The target is the BRCT domain of DNA ligase from Christiangramia forsetii. Its binding site centres on a loop and an adjoining helix rich in charged residues, and the binder is an antibody Fv.

Target sequence: NQTNILEGNTFVISGVFEKVSRNDLKKMIEDNGGKLSSSISSKTNYLVAGDNMGPSKLAKAEKLGTSIISEEDFLKMLE

Starting design: VH: EVQLVQSGAEVKKPGSSVKVSCKASGYTFSDHDMHWVRQAPGQGLEWIGEIYMEDDLVKYNQKFKDRATLTVDKSTSTAYMELSSLRSEDTAVYYCARDNEISHSSLLDVWGQGTLVTVSS VL: DIQMTQSPSSVSASVGDRVTITCKASQSILNRLAWYQQKPGKSPKLLIYKASSLASGVPSRFSDSGSGTDFTLTISSLQPEDFATYFCQQFLYSTRTFGGGTKVEIK

Predicted complex (target, then binder):
């Protein structure tokens, strides 16, 4: 069930996820109206962080004040 | 032509390690994640893990997490799977398989020819 | 991990027969299921995915259906080259899992 629930939001993902595959996480973002970016910028609303997330993405998110959310937090946004 | 060519068959003793190589050609290696799958004789397919070309991180099947290591050498377009502490039940054909889409699917569209690893006690 | 239960384990059929193979997931995988064909001594080959998306070069006699937990691969008119083992695979969850396989043999 595709929606526009994520419209207006840009996501970066990093790390290894326990529940859904990285590829399907990306698909969920786009299918629900979100934008996917490979790098964090001032326009990034969320960093979806899995295990072993790269330290440079973490540092940039902290510097810019980007919201860092878990896989579970992200999936709850789609509920 | 997209191809994945694997290293040759191996015969190993219990307790040892094996490292299987998978040389990719005919596509941009870093654009497709790589998976490893094994098949014991007369059995079904068992997923070992995948390595993400974006950041070299690996998702392992929990069964193999402590014994398997997936790596890539982007300069030679070669993926590697190493399995340690081998036992007889690790006897199988080991396949590398390419993910068909860069970011949105986990469909395995190109497979290597397979590498038989025989662990004899 | 998501268990994929595939049935039947084997089927004997004649050329021209309609063959139906089922795959059941232990919990919903939405439509994230793929089917692979494997001939003896060969690597698996991607056939069909996401309910009717055929891989390149796959004949239209192959179709799939289903969503949620119950999925079906159908070969509408079995050909001699279709004798093989067929596997389903879920790709929603991080740990990918395959069904146990269905061997299609000529009668």
């Amino acid at each position: 069930n595709q929606t526009n629930i994520l419209e207006g939001n840009t996501f970066v993902i990093s790390g290894v996820f326990e529940k859904v595959s990285r590829n399907d996480l990306k698909k969920m973002i786009e299918d629900n109206g979100g934008k996917l970016s490979s790098s964090i910028s001032s326009k990034t609303n969320y960093l979806v962080a899995g295990d072993n997330m790269g330290p440079s993405k973490l540092a940039k998110a902290e510097k810019l004040g980007t919201s860092i959310i878990s896989e579970e937090d992200f999936l709850k946004m789609l509920e | 032509e997209v191809q994945l060519v694997q290293s040759g068959a191996e015969v190993k003793k219990p307790g040892s390690s094996v490292k299987v190589s998978c040389k990719a050609s005919g596509y941009t290696f870093s654009d497709h994640d790589m998976h490893w799958v094994r098949q014991a004789p007369g059995q079904g397919l068992e997923w070992i893990g995948e390595i993400y070309m974006e950041d070299d991180l690996v998702k392992y099947n929990q069964k193999f997490k402590d014994r398997a290591t997936l790596t890539v050498d982007k300069s030679t377009s070669t993926a590697y799977m190493e399995l340690s502490s081998l036992r007889s039940e690790d006897t199988a054909v080991y396949y590398c398989a390419r993910d068909n889409e860069i970011s949105h699917s986990s469909l395995l569209d190109v497979w290597g020819q397979g590498t038989l690893v025989t662990v004899s006690s | 991990d998501i268990q994929m239960t595939q049935s039947p384990s084997s089927v004997s059929a004649s050329v021209g027969d309609r063959v139906t193979i089922t795959c059941k997931a232990s919990q919903s995988i939405l439509n994230r299921l793929a089917w692979y064909q494997q001939k003896p001594g060969k690597s698996p080959k991607l056939l069909i995915y996401k309910a009717s998306s055929l891989a390149s070069g796959v004949p239209s006699r192959f179709s799939d259906s289903g969503s949620g937990t119950d999925f079906t691969l159908t070969i509408s008119s079995l050909q001699p080259e279709d004798f093989a083992t067929y596997f389903c695979q879920q790709f929603l969850y991080s740990t990918r899992t395959f069904g146990g396989g269905t061997k299609v043999e000529i009668k």

All structures are computed, and every statement about binding is inferred from them rather than measured. Numbering runs sequentially along each chain, without an antibody scheme. Each trial modifies the baseline, the best design so far.

## Trial 1

What follows from heavy-chain Asp55→Ala with light-chain Tyr93→Met and Ser94→Arg?

Prediction: A large predicted loss, with no reliable pose. Alanine cannot keep the salt bridge from Asp55 in CDR-H2 to target Arg22. In CDR-L3, Tyr93 only brushes the target, but Ser94 hydrogen-bonds to the backbone of target Phe17, Lys19 and Val20, where arginine may not fit. The starting design remains the baseline.

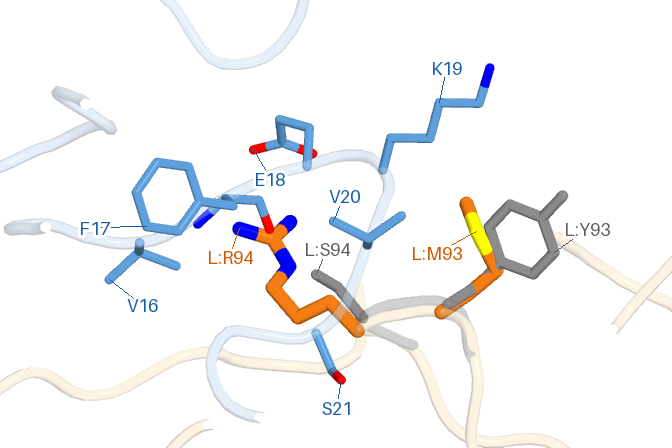
Light-chain Ser94→Arg and Tyr93→Met are overlaid on the baseline pose near target Val16 through Ser21, with old side chains gray, new ones orange and target residues blue. Here and below, any dashes link polar atoms that lie close in one sampled model; only those that persist from model to model count as bonds in the text.

## Trial 2

How does heavy-chain Glu54→Trp fare with light-chain Leu92→Trp and Ser94→Val?

Prediction: The predicted loss is large, and the pose uncertain. Tryptophan removes the charge that pairs Glu54 with target Arg22 and Lys57. In CDR-L3, a bulky ring replaces the leucine resting against target Asp24, and valine lacks serine's hydroxyl. Any of these could contribute.

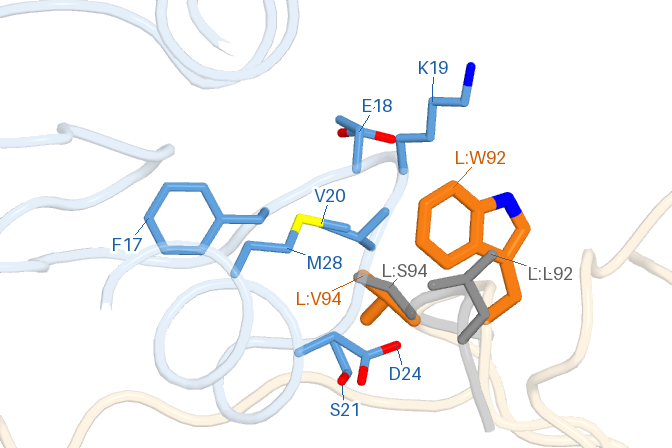
Light-chain Ser94→Val and Leu92→Trp appear near target Phe17, Lys19, Ser21 and Asp24.

## Trial 3

What do heavy-chain Tyr52→Trp, Leu57→Val and Ser103→Tyr do?

Prediction: They bring a large predicted loss and no dependable pose. In the baseline's CDR-H2, Tyr52 lies against target Arg22, and Leu57 against target Gly15, Val16 and Asn52. Enlarging one and shortening the other may spoil that fit. Ser103 in CDR-H3 has no steady contact to lose.

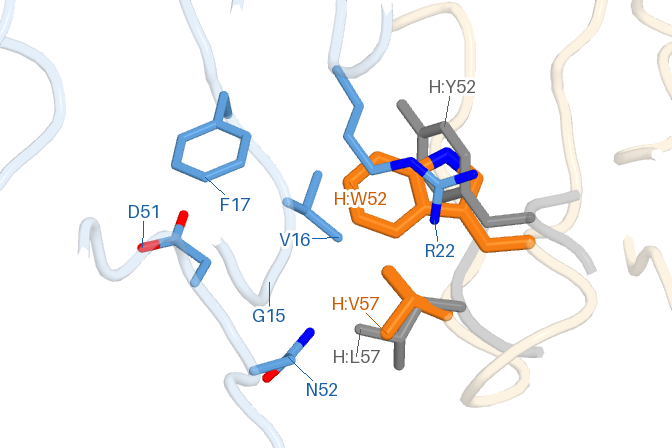
Heavy-chain Tyr52→Trp and Leu57→Val are drawn with target Gly15, Val16, Arg22 and Asn52.

## Trial 4

What happens with heavy-chain Leu57→Ile and Ser105→His plus light-chain Tyr93→Arg?

Prediction: A large predicted loss leaves the binder's placement uncertain. Isoleucine branches nearer the backbone than leucine, which may disturb packing at target Val16. Ser105 and Tyr93 only graze the target, although their replacements could add unwelcome bulk or charge.

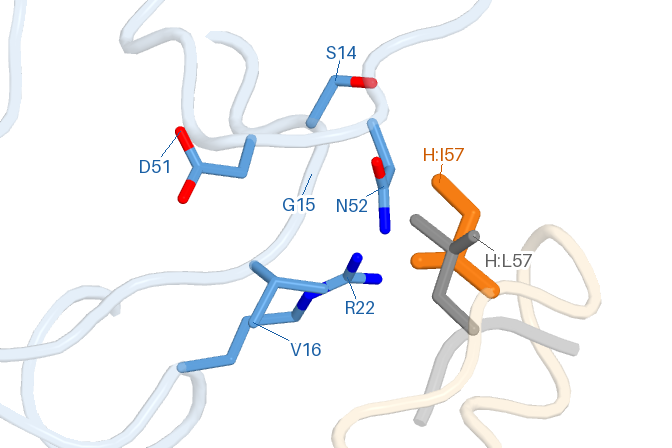
Heavy-chain Leu57→Ile sits near target Gly15, Val16 and Asn52.

## Trial 5

How do heavy-chain Asp33→Ser and Leu57→Gln fare with light-chain Tyr93→His?

Prediction: The result is a large predicted loss, without a trustworthy pose. Glutamine puts a polar amide where leucine meets target Val16, plausibly weakening hydrophobic packing. Asp33 in CDR-H1 and Tyr93 make only glancing contacts, but their effects cannot be separated out.

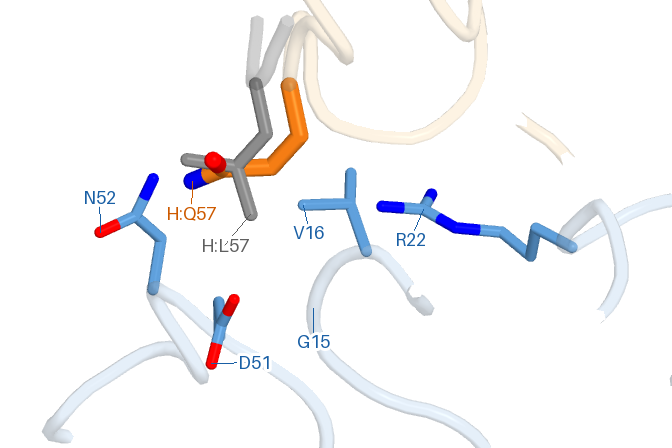
Heavy-chain Leu57→Gln is shown with target Gly15, Val16 and Asn52.

## Trial 6

What comes of heavy-chain Lys59→Ile and Ile102→Tyr with light-chain Leu92→Tyr?

Prediction: A large predicted loss, with the new contacts unresolved. In the baseline, Lys59 rests on target Val16 and Leu92 on target Asp24, while Ile102 has no lasting contact. Branched or aromatic replacements may fit these places poorly.

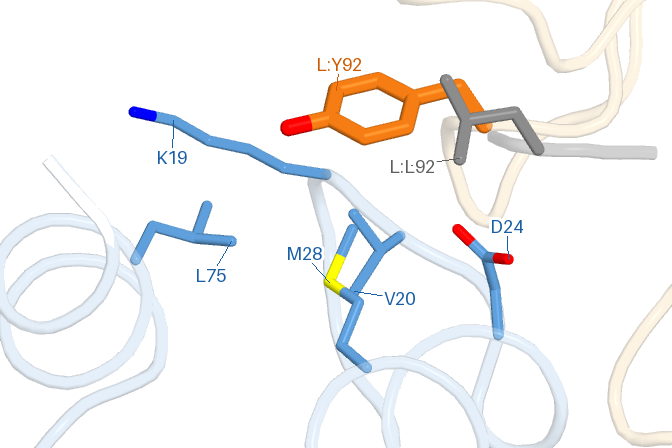
Light-chain Leu92→Tyr appears beside target Val20, Asp24 and Met28.

## Trial 7

What about heavy-chain Ile102→Arg and Ser106→Thr with light-chain Leu92→Ile?

Prediction: These give a large predicted loss and no reliable pose. Ser106 in CDR-H3 hydrogen-bonds to target Asn23, and Leu92 pairs its backbone with that of target Ser21. Both replacements keep the bonding groups, so their branching, or the new arginine, may be responsible.

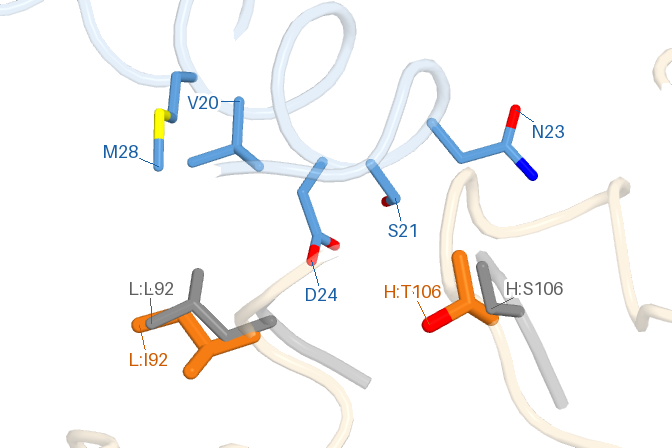
Light-chain Leu92→Ile and heavy-chain Ser106→Thr are drawn with target Ser21, Asn23 and Asp24.

## Trial 8

How does the design respond to heavy-chain Leu57→Glu and Ser103→Tyr with light-chain Leu92→Val?

Prediction: It suffers a large predicted loss and cannot be placed confidently. Glutamate brings charge to leucine's packing site at target Val16, where shedding water may be costly. Valine also has less reach toward target Asp24.

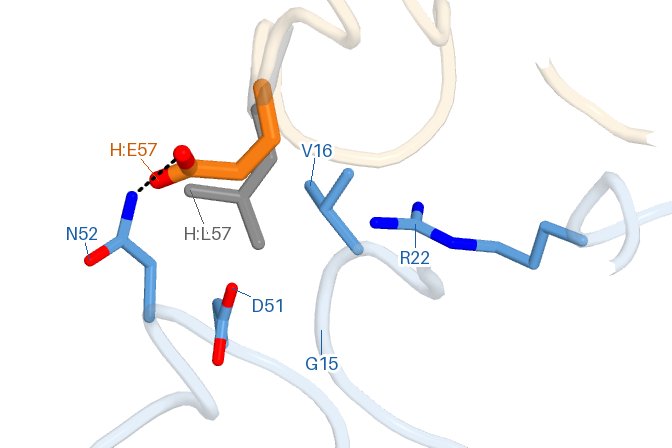
Heavy-chain Leu57→Glu lies near target Val16, Arg22 and Asp51.

## Trial 9

What is the effect of heavy-chain Leu57→Phe, His104→Thr and Ser106→Asn?

Prediction: A large predicted loss, with the pose in doubt. His104 in CDR-H3 lies along target Lys26, Lys27 and Glu30, hydrogen-bonding to the last, and threonine probably cannot span that surface. The larger residues at 57 and 106 may also disrupt contacts with target Val16 and Asn23.

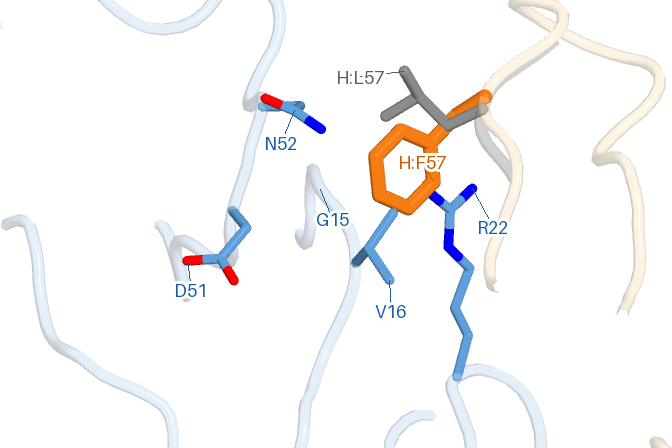
Heavy-chain Leu57→Phe is overlaid on the baseline pose near target Gly15, Val16 and Asn52.

## Trial 10

Where do heavy-chain Glu54→Gly and Ser103→Phe with light-chain Leu92→Gly lead?

Prediction: To a large predicted loss and no dependable pose. The glycines remove the side chains that form salt bridges with target Arg22 and Lys57 and press against target Asp24, and they may loosen both loops. The baseline is still the starting design.

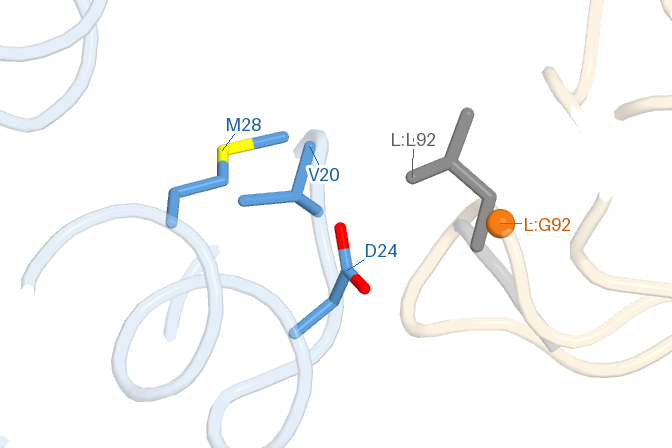
Light-chain Leu92→Gly is overlaid on the baseline pose near target Val20, Asp24 and Met28.

## Trial 11

What do heavy-chain Ser103→Lys, His104→Tyr and Ser105→Ile do in CDR-H3?

Prediction: They yield a predicted gain. Tyr104 gives up histidine's hydrogen bond to target Glu30 but keeps its packing and extends it to target Asn23 and Leu36. Lys103 merely brushes target Lys27, and Ile105 makes no steady contact. The larger ring is a plausible cause, though it is not tested alone. All three substitutions enter the baseline.

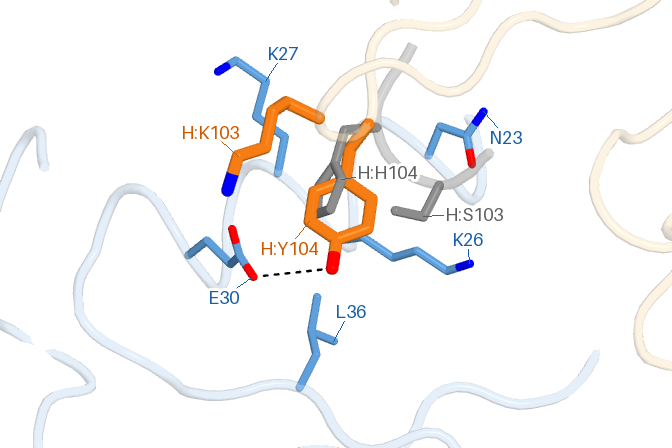
Heavy-chain His104→Tyr and Ser103→Lys appear with target Asn23, Lys26, Lys27, Glu30 and Leu36.

## Trial 12

How does heavy-chain Glu101→Arg fare in the same loop?

Prediction: A predicted loss. Glu101 rests against target Asn23, whereas arginine finds no stable partner. A long, positive side chain may be poorly suited to a helix already carrying arginine and lysines. The baseline keeps glutamate.

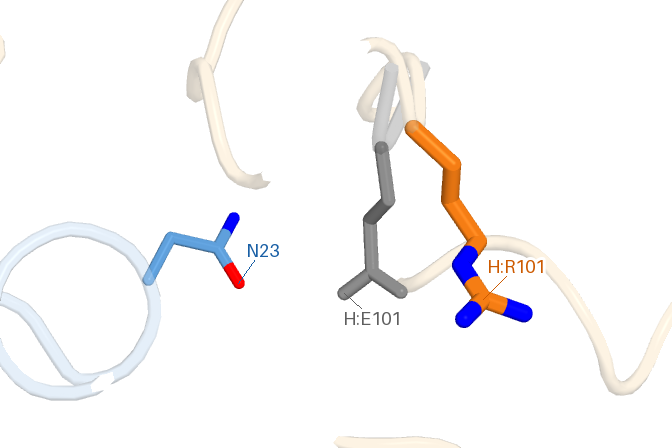
Heavy-chain Glu101→Arg is shown beside target Asn23.

## Trial 13

What follows from light-chain Phe91→Thr in CDR-L3?

Prediction: There is a predicted gain. Either residue hydrogen-bonds through its backbone to target Ser21, so the local contact does not explain it. Elsewhere, heavy-chain Ile105 now settles against target Lys27, suggesting that the smaller side chain lets the loops adjust. Thr91 joins the baseline.

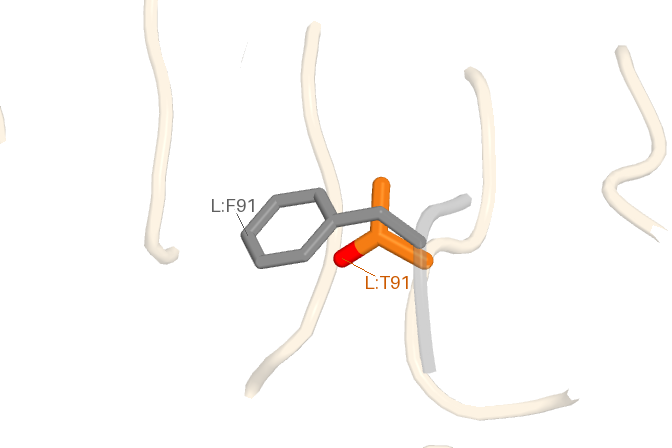
Light-chain Phe91→Thr is shown with no target residue close enough to draw.

## Trial 14

What happens with heavy-chain Glu101→Gly and Leu107→His plus light-chain Asn31→Asp?

Prediction: Together they produce a predicted gain. Glycine gives up glutamate's packing and hydrogen bond with target Asn23, and light-chain Thr91 loses its bond to target Ser21. However, heavy-chain Glu54 gains a salt bridge to target Lys26, and heavy-chain Lys59 a hydrogen bond to the backbone of target Phe17. Positions 107 in CDR-H3 and 31 in CDR-L1 have no steady contact before or after, so the benefit seems indirect and cannot be assigned to one substitution. All three carry forward.

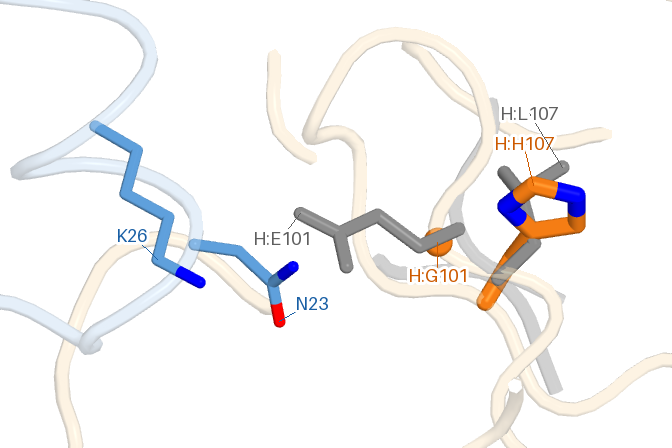
Heavy-chain Glu101→Gly and Leu107→His are drawn with target Asn23 and Lys26.

## Trial 15

What does light-chain Tyr93→Ser do?

Prediction: It causes a predicted loss. In this baseline, Tyr93 leans on target Lys19, which serine only grazes. Neighbouring Leu92 also loses a backbone hydrogen bond to target Ser21, suggesting that the ring helps position CDR-L3. Tyrosine stays.

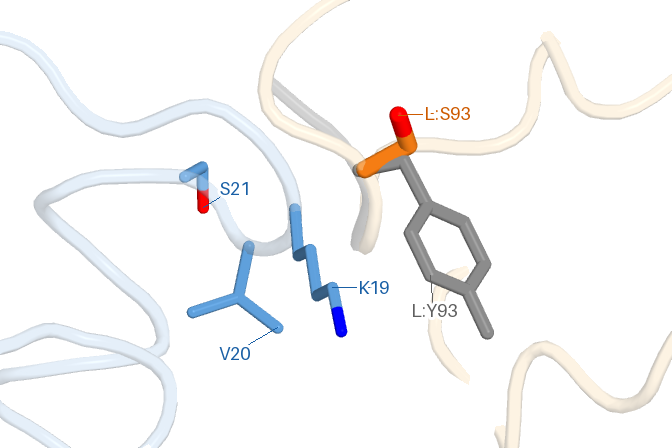
Light-chain Tyr93→Ser appears near target Lys19, Val20 and Ser21.

## Trial 16

How do heavy-chain Val58→Tyr and Ser106→Tyr fare with light-chain Ser94→Arg?

Prediction: The predicted loss is large, and no reliable pose emerges. Val58 and Ser106 only skim target Val16 and Asn23, whereas Ser94 bonds to the backbone of target Phe17 and Lys19. All three replacements are larger and could crowd the interface. None is kept.

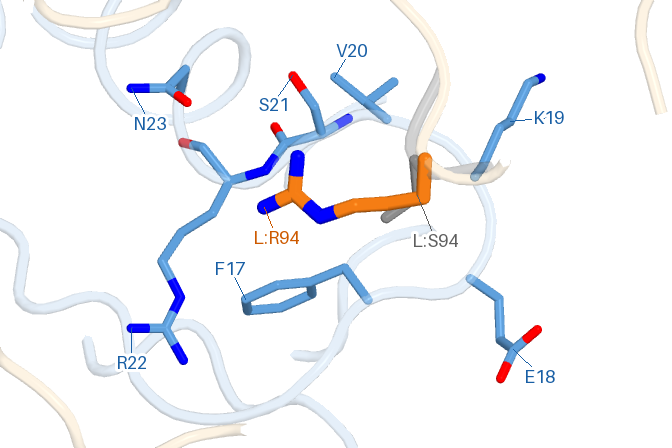
Light-chain Ser94→Arg is overlaid on the baseline pose near target Phe17 through Asn23.

## Trial 17

What is the effect of light-chain Ser94→Leu?

Prediction: A large predicted loss. Leucine keeps the backbone pairing with target Lys19 and packs against target Lys19, Val20 and Ser21, but loses the hydrogen bond to target Phe17. Light-chain Tyr93 and Arg96 gain contacts with target Val20 and Ser21, respectively. Meanwhile, heavy-chain Glu54 loses its bridge to target Lys26, and light-chain Arg32 its packing against target Asp24 and Lys27. A small hydroxyl-bearing residue seems important here, consistent with the arginine and valine variants. Serine stays.

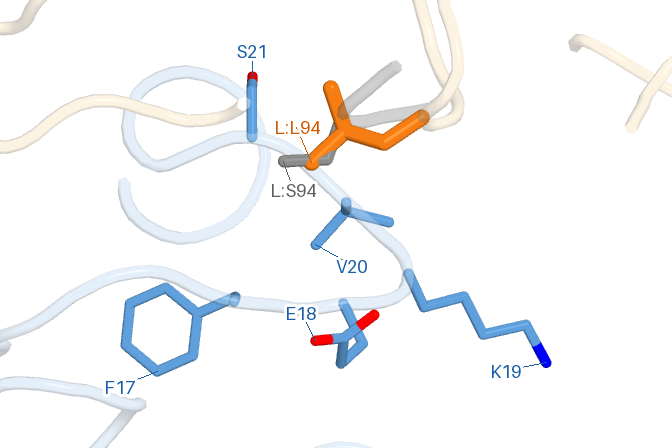
Light-chain Ser94→Leu is drawn beside target Phe17 through Ser21.

## The resulting design

The best design comes from trial 14 and shows a large predicted gain over the start. It carries heavy-chain Glu101→Gly, Ser103→Lys, His104→Tyr, Ser105→Ile and Leu107→His, with light-chain Asn31→Asp and Phe91→Thr.

Final design: VH: EVQLVQSGAEVKKPGSSVKVSCKASGYTFSDHDMHWVRQAPGQGLEWIGEIYMEDDLVKYNQKFKDRATLTVDKSTSTAYMELSSLRSEDTAVYYCARDNGIKYISHLDVWGQGTLVTVSS VL: DIQMTQSPSSVSASVGDRVTITCKASQSILDRLAWYQQKPGKSPKLLIYKASSLASGVPSRFSDSGSGTDFTLTISSLQPEDFATYFCQQTLYSTRTFGGGTKVEIK

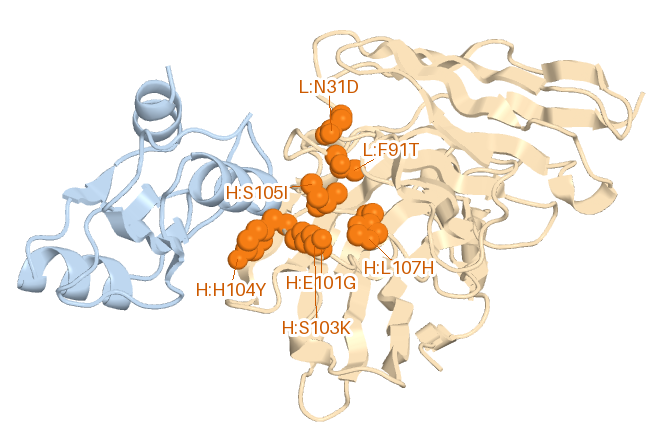
The whole complex shows the target in pale blue and the binder in pale orange, with side chains that differ from the start as orange spheres.

Along the target helix, the predictions favor complementary charges and broad packing. Acidic heavy-chain Glu54 and Asp55 pair with target Arg22, with Glu54 also reaching target Lys26, while light-chain Arg32 pairs with target Asp24. Aromatic heavy-chain Tyr52 and Tyr104, joined by Ile105, cover the helix surface.

Along the target loop, they favor a close fit and hydrogen bonds to the backbone: heavy-chain Leu57 and Lys59 against target Val16, and light-chain Leu92, an aromatic Tyr93 and a small, polar Ser94 along target Phe17 through Ser21. Threonine is preferred to phenylalanine at light-chain 91.

Single substitutions argue against hydrophobic bulk at light-chain 94, removing the ring at light-chain 93 and arginine at heavy-chain 101. Replacing the CDR-H2 acids, heavy-chain Leu57 or light-chain Leu92 also looks risky, although that evidence comes only from combined substitutions.